# Shaping a Minibinder's Interface with a NUDIX Hydrolase

The target, a NUDIX hydrolase from Actinomycetes: MKDWTFCPRCGARTRLAGDGEDTHVECPACGFTKYDNPLPTTVGLVLDGDRILLLRRAHEPKKGCWDTVGGFLSGTETAEENLVREGLEEIGCELRDLRFTGSYSSVYGDTGPATIAFAFTCALPPDTEIVLSEENSEYAWFPLGERPPLAFVDGEAAAAALTSRTGSA

The starting design, an 84-residue minibinder: SEKIEADARFIREVADYLLKRYKFYDAELFYQAISVLLEKAEKAESEEEKRDLVDKALIALEEFARYVGDKGIIELLEIFKRRR

Predicted structure:
């Protein structure tokens, strides 16, 4: 459970309560309560043959590290709808051929919230021009098996799952 | 005092920056806590109470910076605390 020392409603000092899955902060003065649910995100494994598109983060956390397309879900969107929206926002492209590949837990940055990522493989339309938003400083295509270290463990696990090695485990 | 009010303005400016940069629901909760504490500080009758509330807002701001993982702001706040 991350530190939430002061109540967002009334400013009183909160308390940690519950255990295990029920861990939460509560405000004894006004009843505000916050559970430590993971935040939902997407990981977009944008592929062209054996290459993956990665984006270099322009801001913290993990500024300067390589990341996949994706982001936090908001409102009532599904993971698929989120990933399409993130593609349009981050690289100016309508991602196609989304295929769910699994879910992965992580932590946003080193000190941030727990997250759960929904990972997909996907593709760009032919002859796509990538136009980055301010969120990323550069992009590049890497051989999947020779990619740089990724910013977060969920993206790394999702990418690694695509690169099966010898038939023994 | 002038220093307490300057500290409050600094805290508000950094909180505004973080909220603009990091747009997910839980980040807004930190911002709300900071805002409540600073509003109480503006209405406080004693300088001692005002200093206490501004110091609490700084704690909430440090938690915000750590939650969103902004290393630059984390370091800035450490410097700010030492020079106060």
């Amino acid at each position: 459970m991350k530190d939430w020392t002061f109540c967002p409603r009334c400013g009183a000092r909160t308390r940690l309560a519950g255990d295990g899955e029920d861990t939460h902060v509560e405000c004894p003065a006004c009843g505000f309560t916050k559970y430590d649910n993971p935040l939902p995100t997407t990981v977009g494994l944008v592929l062209d043959g054996d290459r993956i598109l990665l984006l270099r983060r322009a801001h913290e956390p993990k500024k300067g590290c390589w990341d996949t397309v994706g982001g936090f879900l908001s409102g009532t969107e599904t993971a698929e709808e989120n990933l399409v929206r993130e593609g349009l926002e981050e690289i100016g492209c309508e991602l196609r051929d989304l295929r769910f590949t699994g879910s992965y837990s992580s932590v946003y940055g080193d000190t941030g919230p727990a997250t759960i990522a929904f990972a997909f493989t996907c593709a760009l339309p032919p002859d796509t021009e990538i136009v980055l938003s301010e969120e990323n400083s550069e992009y590049a295509w890497f051989p999947l098996g020779e990619r740089p270290p990724l910013a977060f463990v969920d993206g790394e696990a999702a990418a690694a799952a695509l690169t099966s090695r010898t038939g023994s485990a | 005092s002038e220093k307490i009010e300057a500290d409050a303005r600094f805290i508000r400016e950094v909180a505004d920056y973080l909220l603009k940069r990091y747009k997910f629901y839980d980040a807004e909760l930190f911002y709300q806590a900071i805002s409540v504490l600073l509003e109480k500080a503006e209405k406080a009758e004693s300088e001692e109470e005002k200093r206490d509330l501004v110091d609490k807002a700084l704690i909430a701001l440090e938690e915000f910076a750590r939650y969103v993982g902004d290393k630059g702001i984390i370091e800035l706040l450490e410097i700010f605390k030492r020079r106060r």

Much of the site lies near the target's N-terminus, from Asp3 to Gly11, where Trp4, Phe6 and Pro8 offer nonpolar surfaces to helices 2 and 3 of the binder. Nearby, the binder's Phe24 rests against the target's Leu39, Phe72 and Tyr108, and its Asp26 pairs with the target's Lys34. Target loops carrying His59, Glu60 and Thr111 provide further contacts.

All structures and outcomes here are computational predictions, with no laboratory measurement behind them. Each mutant is compared with the reference, the best design so far, and its mutation is carried forward only if it improves on that design. Mutations always refer to binder positions.

## Around the target's Trp4 and Phe6

Our calculations indicate that F30K favors complex formation with the target. In helix 2 of the binder, Phe30 lies against the target's Trp4. Lys30 keeps that contact, as the hydrocarbon stem of a lysine can, and adds a hydrogen bond to the backbone of the target's Asp3. Elsewhere, the binder's Phe24 reaches the target's Pro113, and Arg66 forms backbone-to-backbone hydrogen bonds with the target's Asp110 and Thr111. The gain plausibly comes from adding a polar contact without giving up the nonpolar one. This mutant becomes the reference.

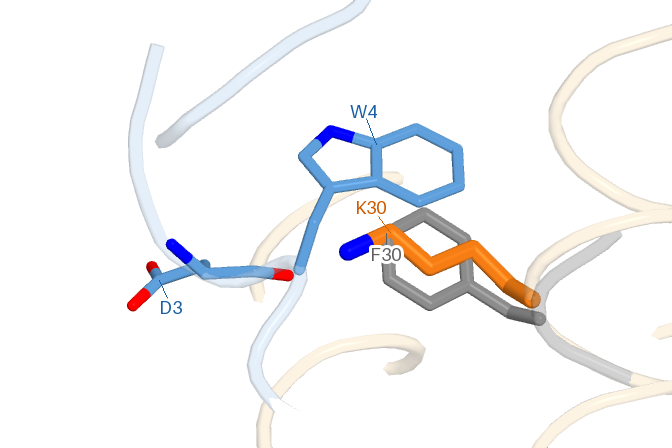
F30K beside the target's Asp3 and Trp4, with the old side chain in gray, the new one in orange and target residues in blue. The close-ups each come from a single predicted structure, whose polar contacts are dashed; only those that persist from model to model count as bonds in the text.

Engineered into the reference, the Y67F mutation is predicted to preserve binding. Tyr67, in helix 3, touches the target's Trp4, Thr111, Gly112 and Pro113, and its backbone hydrogen-bonds to Thr111. Phenylalanine loses the Thr111 interactions but keeps the rest, which suggests that the tyrosine hydroxyl is dispensable. Tyr67 stays.

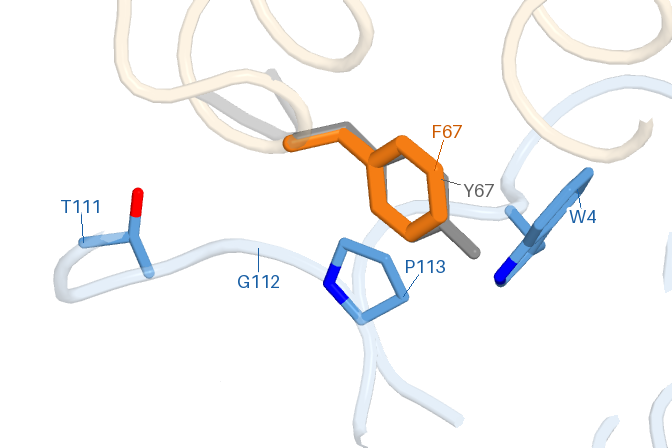
Y67F with the target's Trp4, Thr111, Gly112 and Pro113.

With Y67K, the modelled association of binder and target seems to deteriorate. Lys67 still touches the target's Gly112 and Pro113 but leaves Trp4 and Thr111. It forms a salt bridge with the target's Asp3, while the binder's Arg66 loses its own, so one ion pair merely replaces another. A long, positively charged side chain may be poorly suited to this largely nonpolar patch. The mutation is discarded.

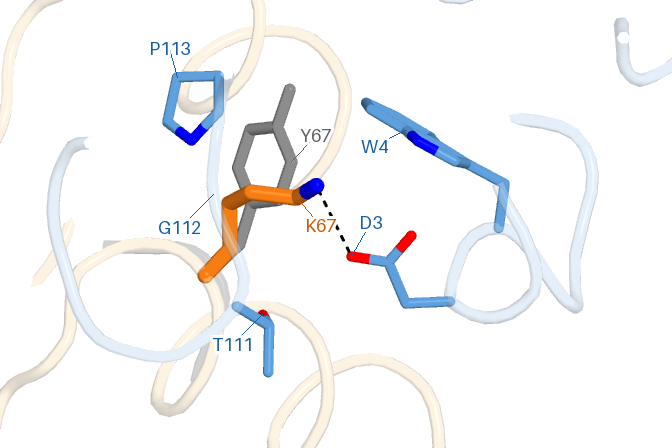
Y67K among the target's Asp3, Trp4, Thr111, Gly112 and Pro113.

Calculations find L37K neutral toward complex formation. Leu37, in helix 2, sits against the target's Phe6 and Gly11. Lysine maintains both contacts and adds a hydrogen bond to the Gly11 backbone. An extra hydrogen bond need not be a net gain, perhaps because a charged group pays a price for leaving water. The reference keeps Leu37.

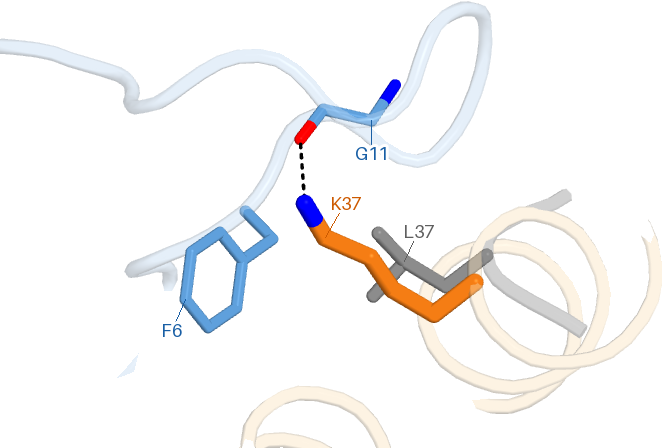
L37K next to the target's Phe6 and Gly11.

## The end of helix 3 and the following loop

Introduced into the reference, the D70N mutation is predicted to tighten binding. The binder's Asp70 lies in the loop after helix 3, against the target's Glu60, whereas Asn70 only grazes that residue. No new contact accounts for the improvement. A likely explanation is electrostatic: asparagine is about the size of aspartate but uncharged, so it removes a negative charge from beside an acidic target residue. F30K+D70N becomes the reference.

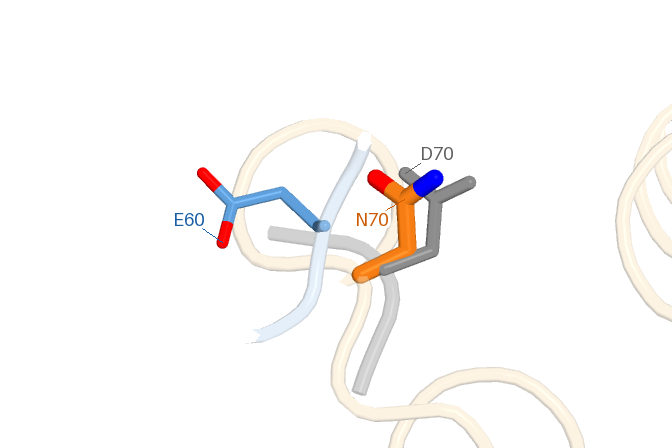
D70N near the target's Glu60.

With R66E, the computed association seems to hold. Arg66, in helix 3, forms a salt bridge with the target's Asp3 and uses its backbone to hydrogen-bond to the target's Thr111. Glutamate gives up the salt bridge but keeps the backbone bond, and the binder's Tyr67 picks up a contact with the target's Lys2. Since even charge reversal is tolerated, this ion pair appears to contribute little. Arg66 is retained.

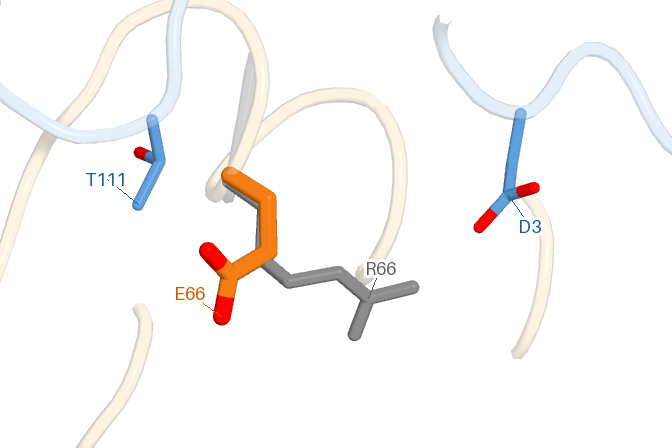
R66E with the target's Asp3 and Thr111.

## Helices 2 and 3 along the target's N-terminal segment

Our calculations indicate that Q32R neither favors nor disfavors complex formation. Gln32, in helix 2, leans on the target's Pro8, and arginine does the same. The added positive charge finds no partner on the target, which may explain the lack of change. Gln32 stays.

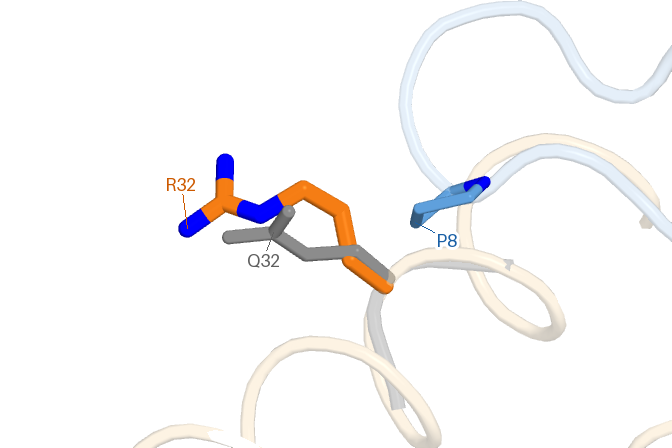
Q32R beside the target's Pro8.

Engineered into the reference, the A33Y mutation is predicted to loosen binding greatly. The small Ala33, in helix 2, fits against the target's Pro8. Tyrosine instead contacts the target's Trp4 and Phe6 and hydrogen-bonds to the Thr5 backbone.

These new contacts come with a wider rearrangement. The binder's Asp26 and Lys30 both lose Trp4, and Lys30 loses its hydrogen bond to the target's Asp3. Farther along the helix, Val36 gains the target's Pro8, and Lys40 gains Phe6 and the Gly11 backbone. The rigid ring seems too bulky for the space, shifting the helix against the target. The mutation is discarded.

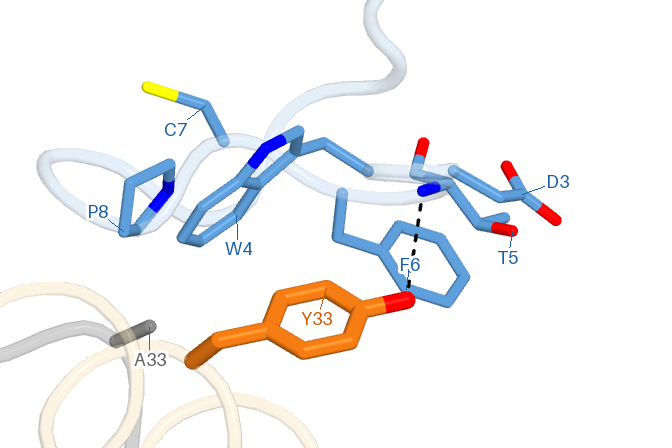
A33Y along the target's segment from Asp3 to Pro8.

With Y67S, the modelled association seems to hold. In the current reference, Tyr67 rests on the target's Trp4 and Pro113. Serine loses both contacts, but its backbone hydrogen-bonds to the target's Thr111, and the binder's Asp26 now reaches Pro113. The aromatic ring thus appears nonessential, and lost packing alone is unlikely to explain the lysine result, although that mutant had a different reference. Tyr67 remains.

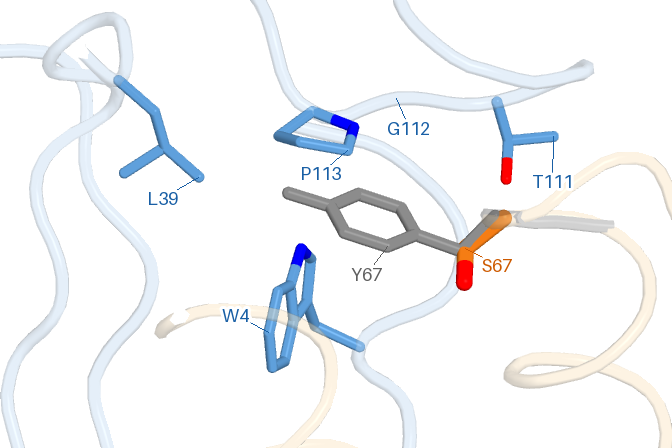
Y67S with the target's Trp4, Leu39 and Thr111 to Pro113.

The calculations rate E63Q as neutral toward complex formation. Glu63, in helix 3, hydrogen-bonds to the side chain and backbone of the target's Thr5, but lies against the similarly charged Asp3. Glutamine keeps these contacts and removes the charge, while the binder's Arg66 loses its salt bridge to Asp3. The two effects may cancel, or both may be small. Neutralizing an acid beside another acid evidently does not guarantee a predicted gain, and Glu63 stays.

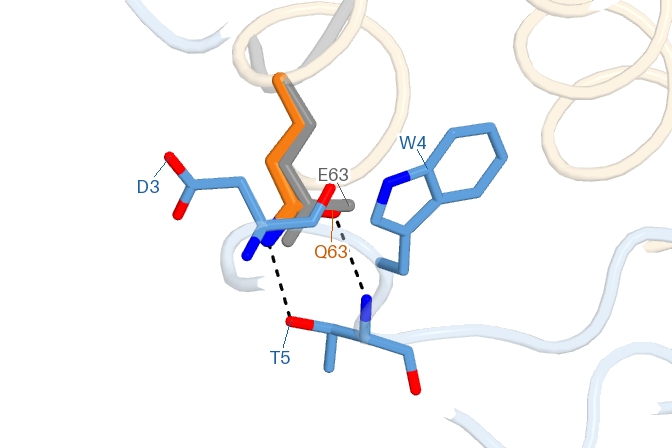
E63Q near the target's Asp3, Trp4 and Thr5.

Placed in the reference, the A33E mutation is expected to preserve binding. Glutamate keeps alanine's contact with the target's Pro8 and also reaches Phe6. Position 33 therefore accepts more than a methyl group. The contrast with tyrosine suggests that a slender, flexible side chain can adapt to a space that a broad ring cannot. Ala33 is kept.

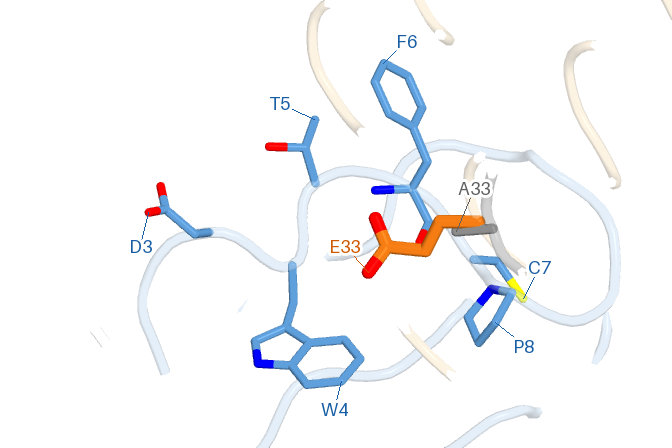
A33E along the target's segment from Asp3 to Pro8.

With L29V, the predicted association seems unchanged. Leu29, in helix 2, contacts the target's Trp4, Pro8 and Lys34. The shorter valine no longer reaches Lys34 but still meets Trp4 and Pro8, which may be the more useful partners for a nonpolar side chain. The reference keeps Leu29.

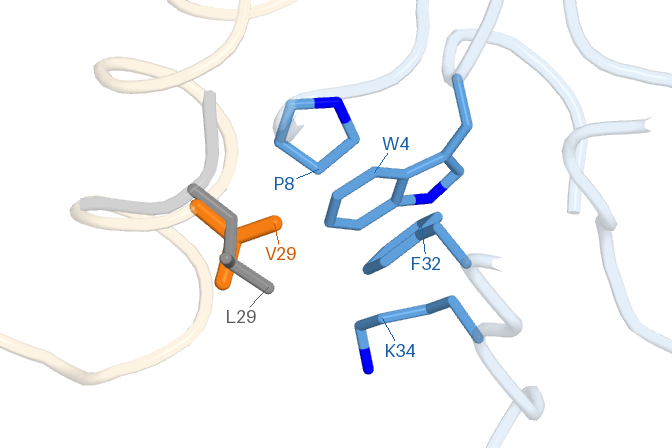
L29V with the target's Trp4, Pro8, Phe32 and Lys34.

Our calculations indicate that Q32F is neutral toward complex formation. Phenylalanine, like glutamine and arginine in this helix 2 position, touches only the target's Pro8. Aromatic rings often stack well on proline, but no benefit emerges here, so the position appears largely indifferent to side-chain chemistry. Gln32 again stays.

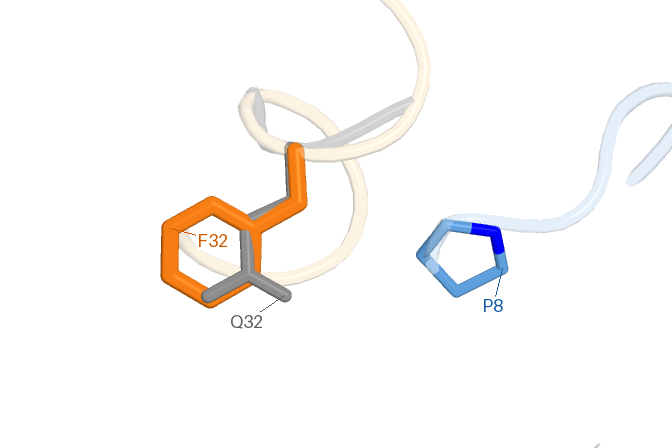
Q32F beside the target's Pro8.

Engineered into the reference, the K56Y mutation is predicted to maintain binding. Lys56, in helix 3, lies against the target's Phe6, and tyrosine takes over that contact without adding another. The lysine stem seems to cover this side of the ring about as well as an aromatic group does. Lys56 is retained.

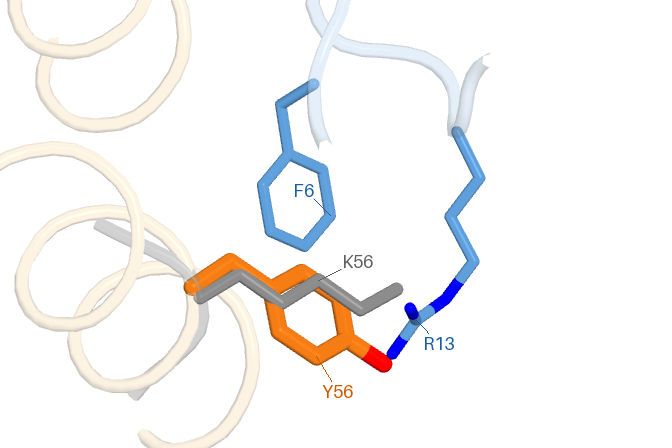
K56Y near the target's Phe6 and Arg13.

With Y67A, the computed association seems to hold. Like serine, alanine gives up tyrosine's contacts with the target's Trp4 and Pro113 and makes a backbone hydrogen bond to Thr111. Of the replacements at position 67, only lysine is predicted to do harm, which points to its charge or length more than to the missing ring. Tyr67 stays.

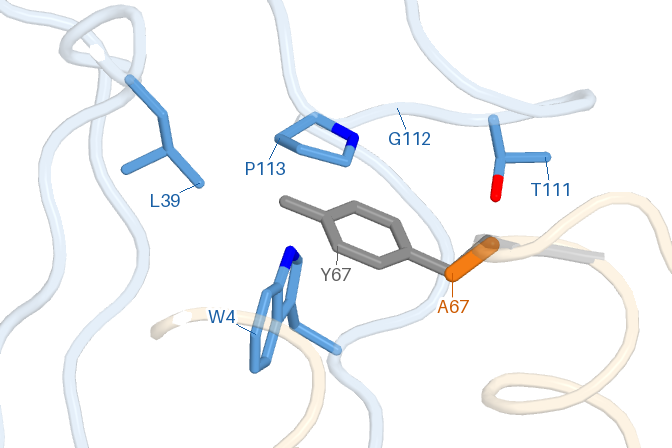
Y67A with the target's Trp4, Leu39 and Thr111 to Pro113.

## The margins of the interface

Calculations find V68I neutral toward complex formation. Val68, in helix 3, merely brushes the target's Glu60, Pro61 and Tyr108. Isoleucine makes similarly faint contact with Pro61, Tyr108, Gly109, Asp110 and Gly112. An extra carbon apparently falls short of producing close packing, and Val68 is kept.

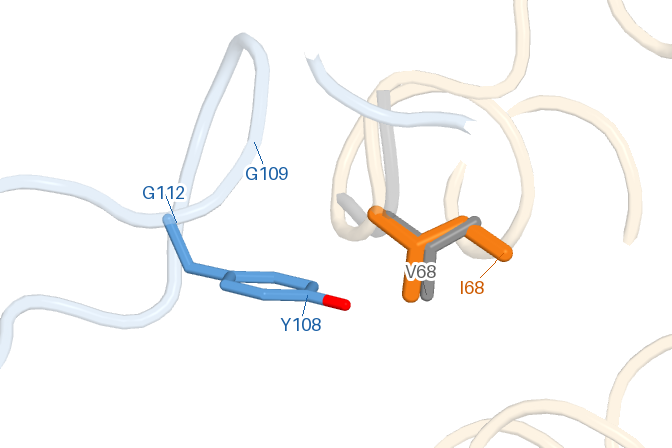
V68I near the target's Tyr108, Gly109 and Gly112.

Built into the reference, the V36I mutation is predicted to preserve binding. Val36, in helix 2, touches the target's Cys10, and isoleucine extends the contact to Pro8 and Arg9. The added contact may be too shallow to matter. Val36 remains.

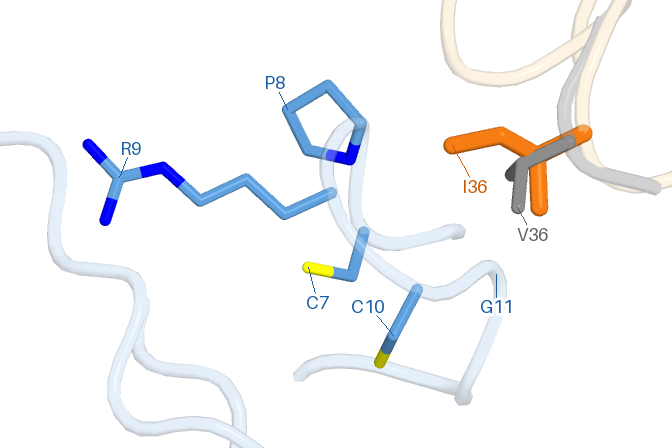
V36I along the target's loop from Cys7 to Gly11.

With D26A, the modelled association seems to hold. Asp26, in helix 2, lies against the target's Trp4 and Leu39 and forms a salt bridge with Lys34. Alanine retains only glancing contact with Trp4 and Lys34, and the binder's Arg66 also loses its salt bridge to the target's Asp3. The contacts do not explain this tolerance, though surface ion pairs often contribute little because water competes for both charges. Asp26 stays.

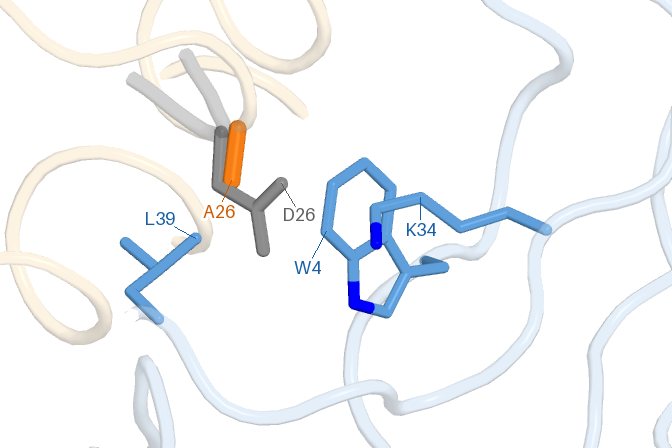
D26A with the target's Trp4, Lys34 and Leu39.

## The complex as a whole

The best design is F30K+D70N, with the sequence: SEKIEADARFIREVADYLLKRYKFYDAELKYQAISVLLEKAEKAESEEEKRDLVDKALIALEEFARYVGNKGIIELLEIFKRRR

It is predicted to bind far better than the starting design, and its interface is modelled with confidence. The binder's Arg21, though unmutated, now forms salt bridges with the target's Glu134 and Glu135 as well as its original hydrogen bond to His59.

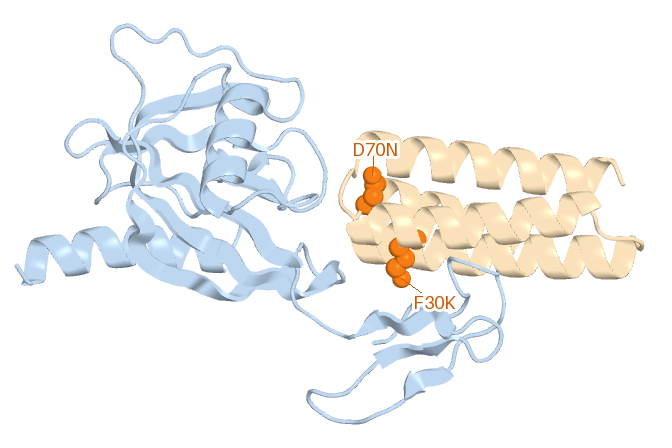
The final complex, with the target in pale blue, the binder in pale orange and the side chains that differ from the start as orange spheres.

## What this target wants from a binder

The predictions favor a binder that covers the target's Trp4, Phe6 and Pro8 without crowding them. Binder positions 29, 30, 33, 37, 56 and 59 carry this surface, mostly through aliphatic groups, including lysine stems. At position 30, lysine is preferred to phenylalanine, apparently because it both lies on Trp4 and hydrogen-bonds to the Asp3 backbone. At position 70, beside the target's Glu60, neutral asparagine is preferred to aspartate.

The binder's Phe24 supplies an aromatic contact with the target's Leu39, Phe72 and Tyr108, while Arg21 and Tyr22 hydrogen-bond to the loop bearing His59 and Glu60. These residues and Ile59 are never varied, so their importance is inferred from the structure alone. At position 63, either glutamate or glutamine keeps the hydrogen bonds to the target's Thr5.

Positions 26, 32, 36, 66 and 68 tolerate the replacements tried, with no predicted gain. Position 33 suits a small or flexible side chain, and position 67 an uncharged one, whether aromatic or small. The predictions argue against lysine at 67 and, most strongly, against a bulky ring such as tyrosine at 33.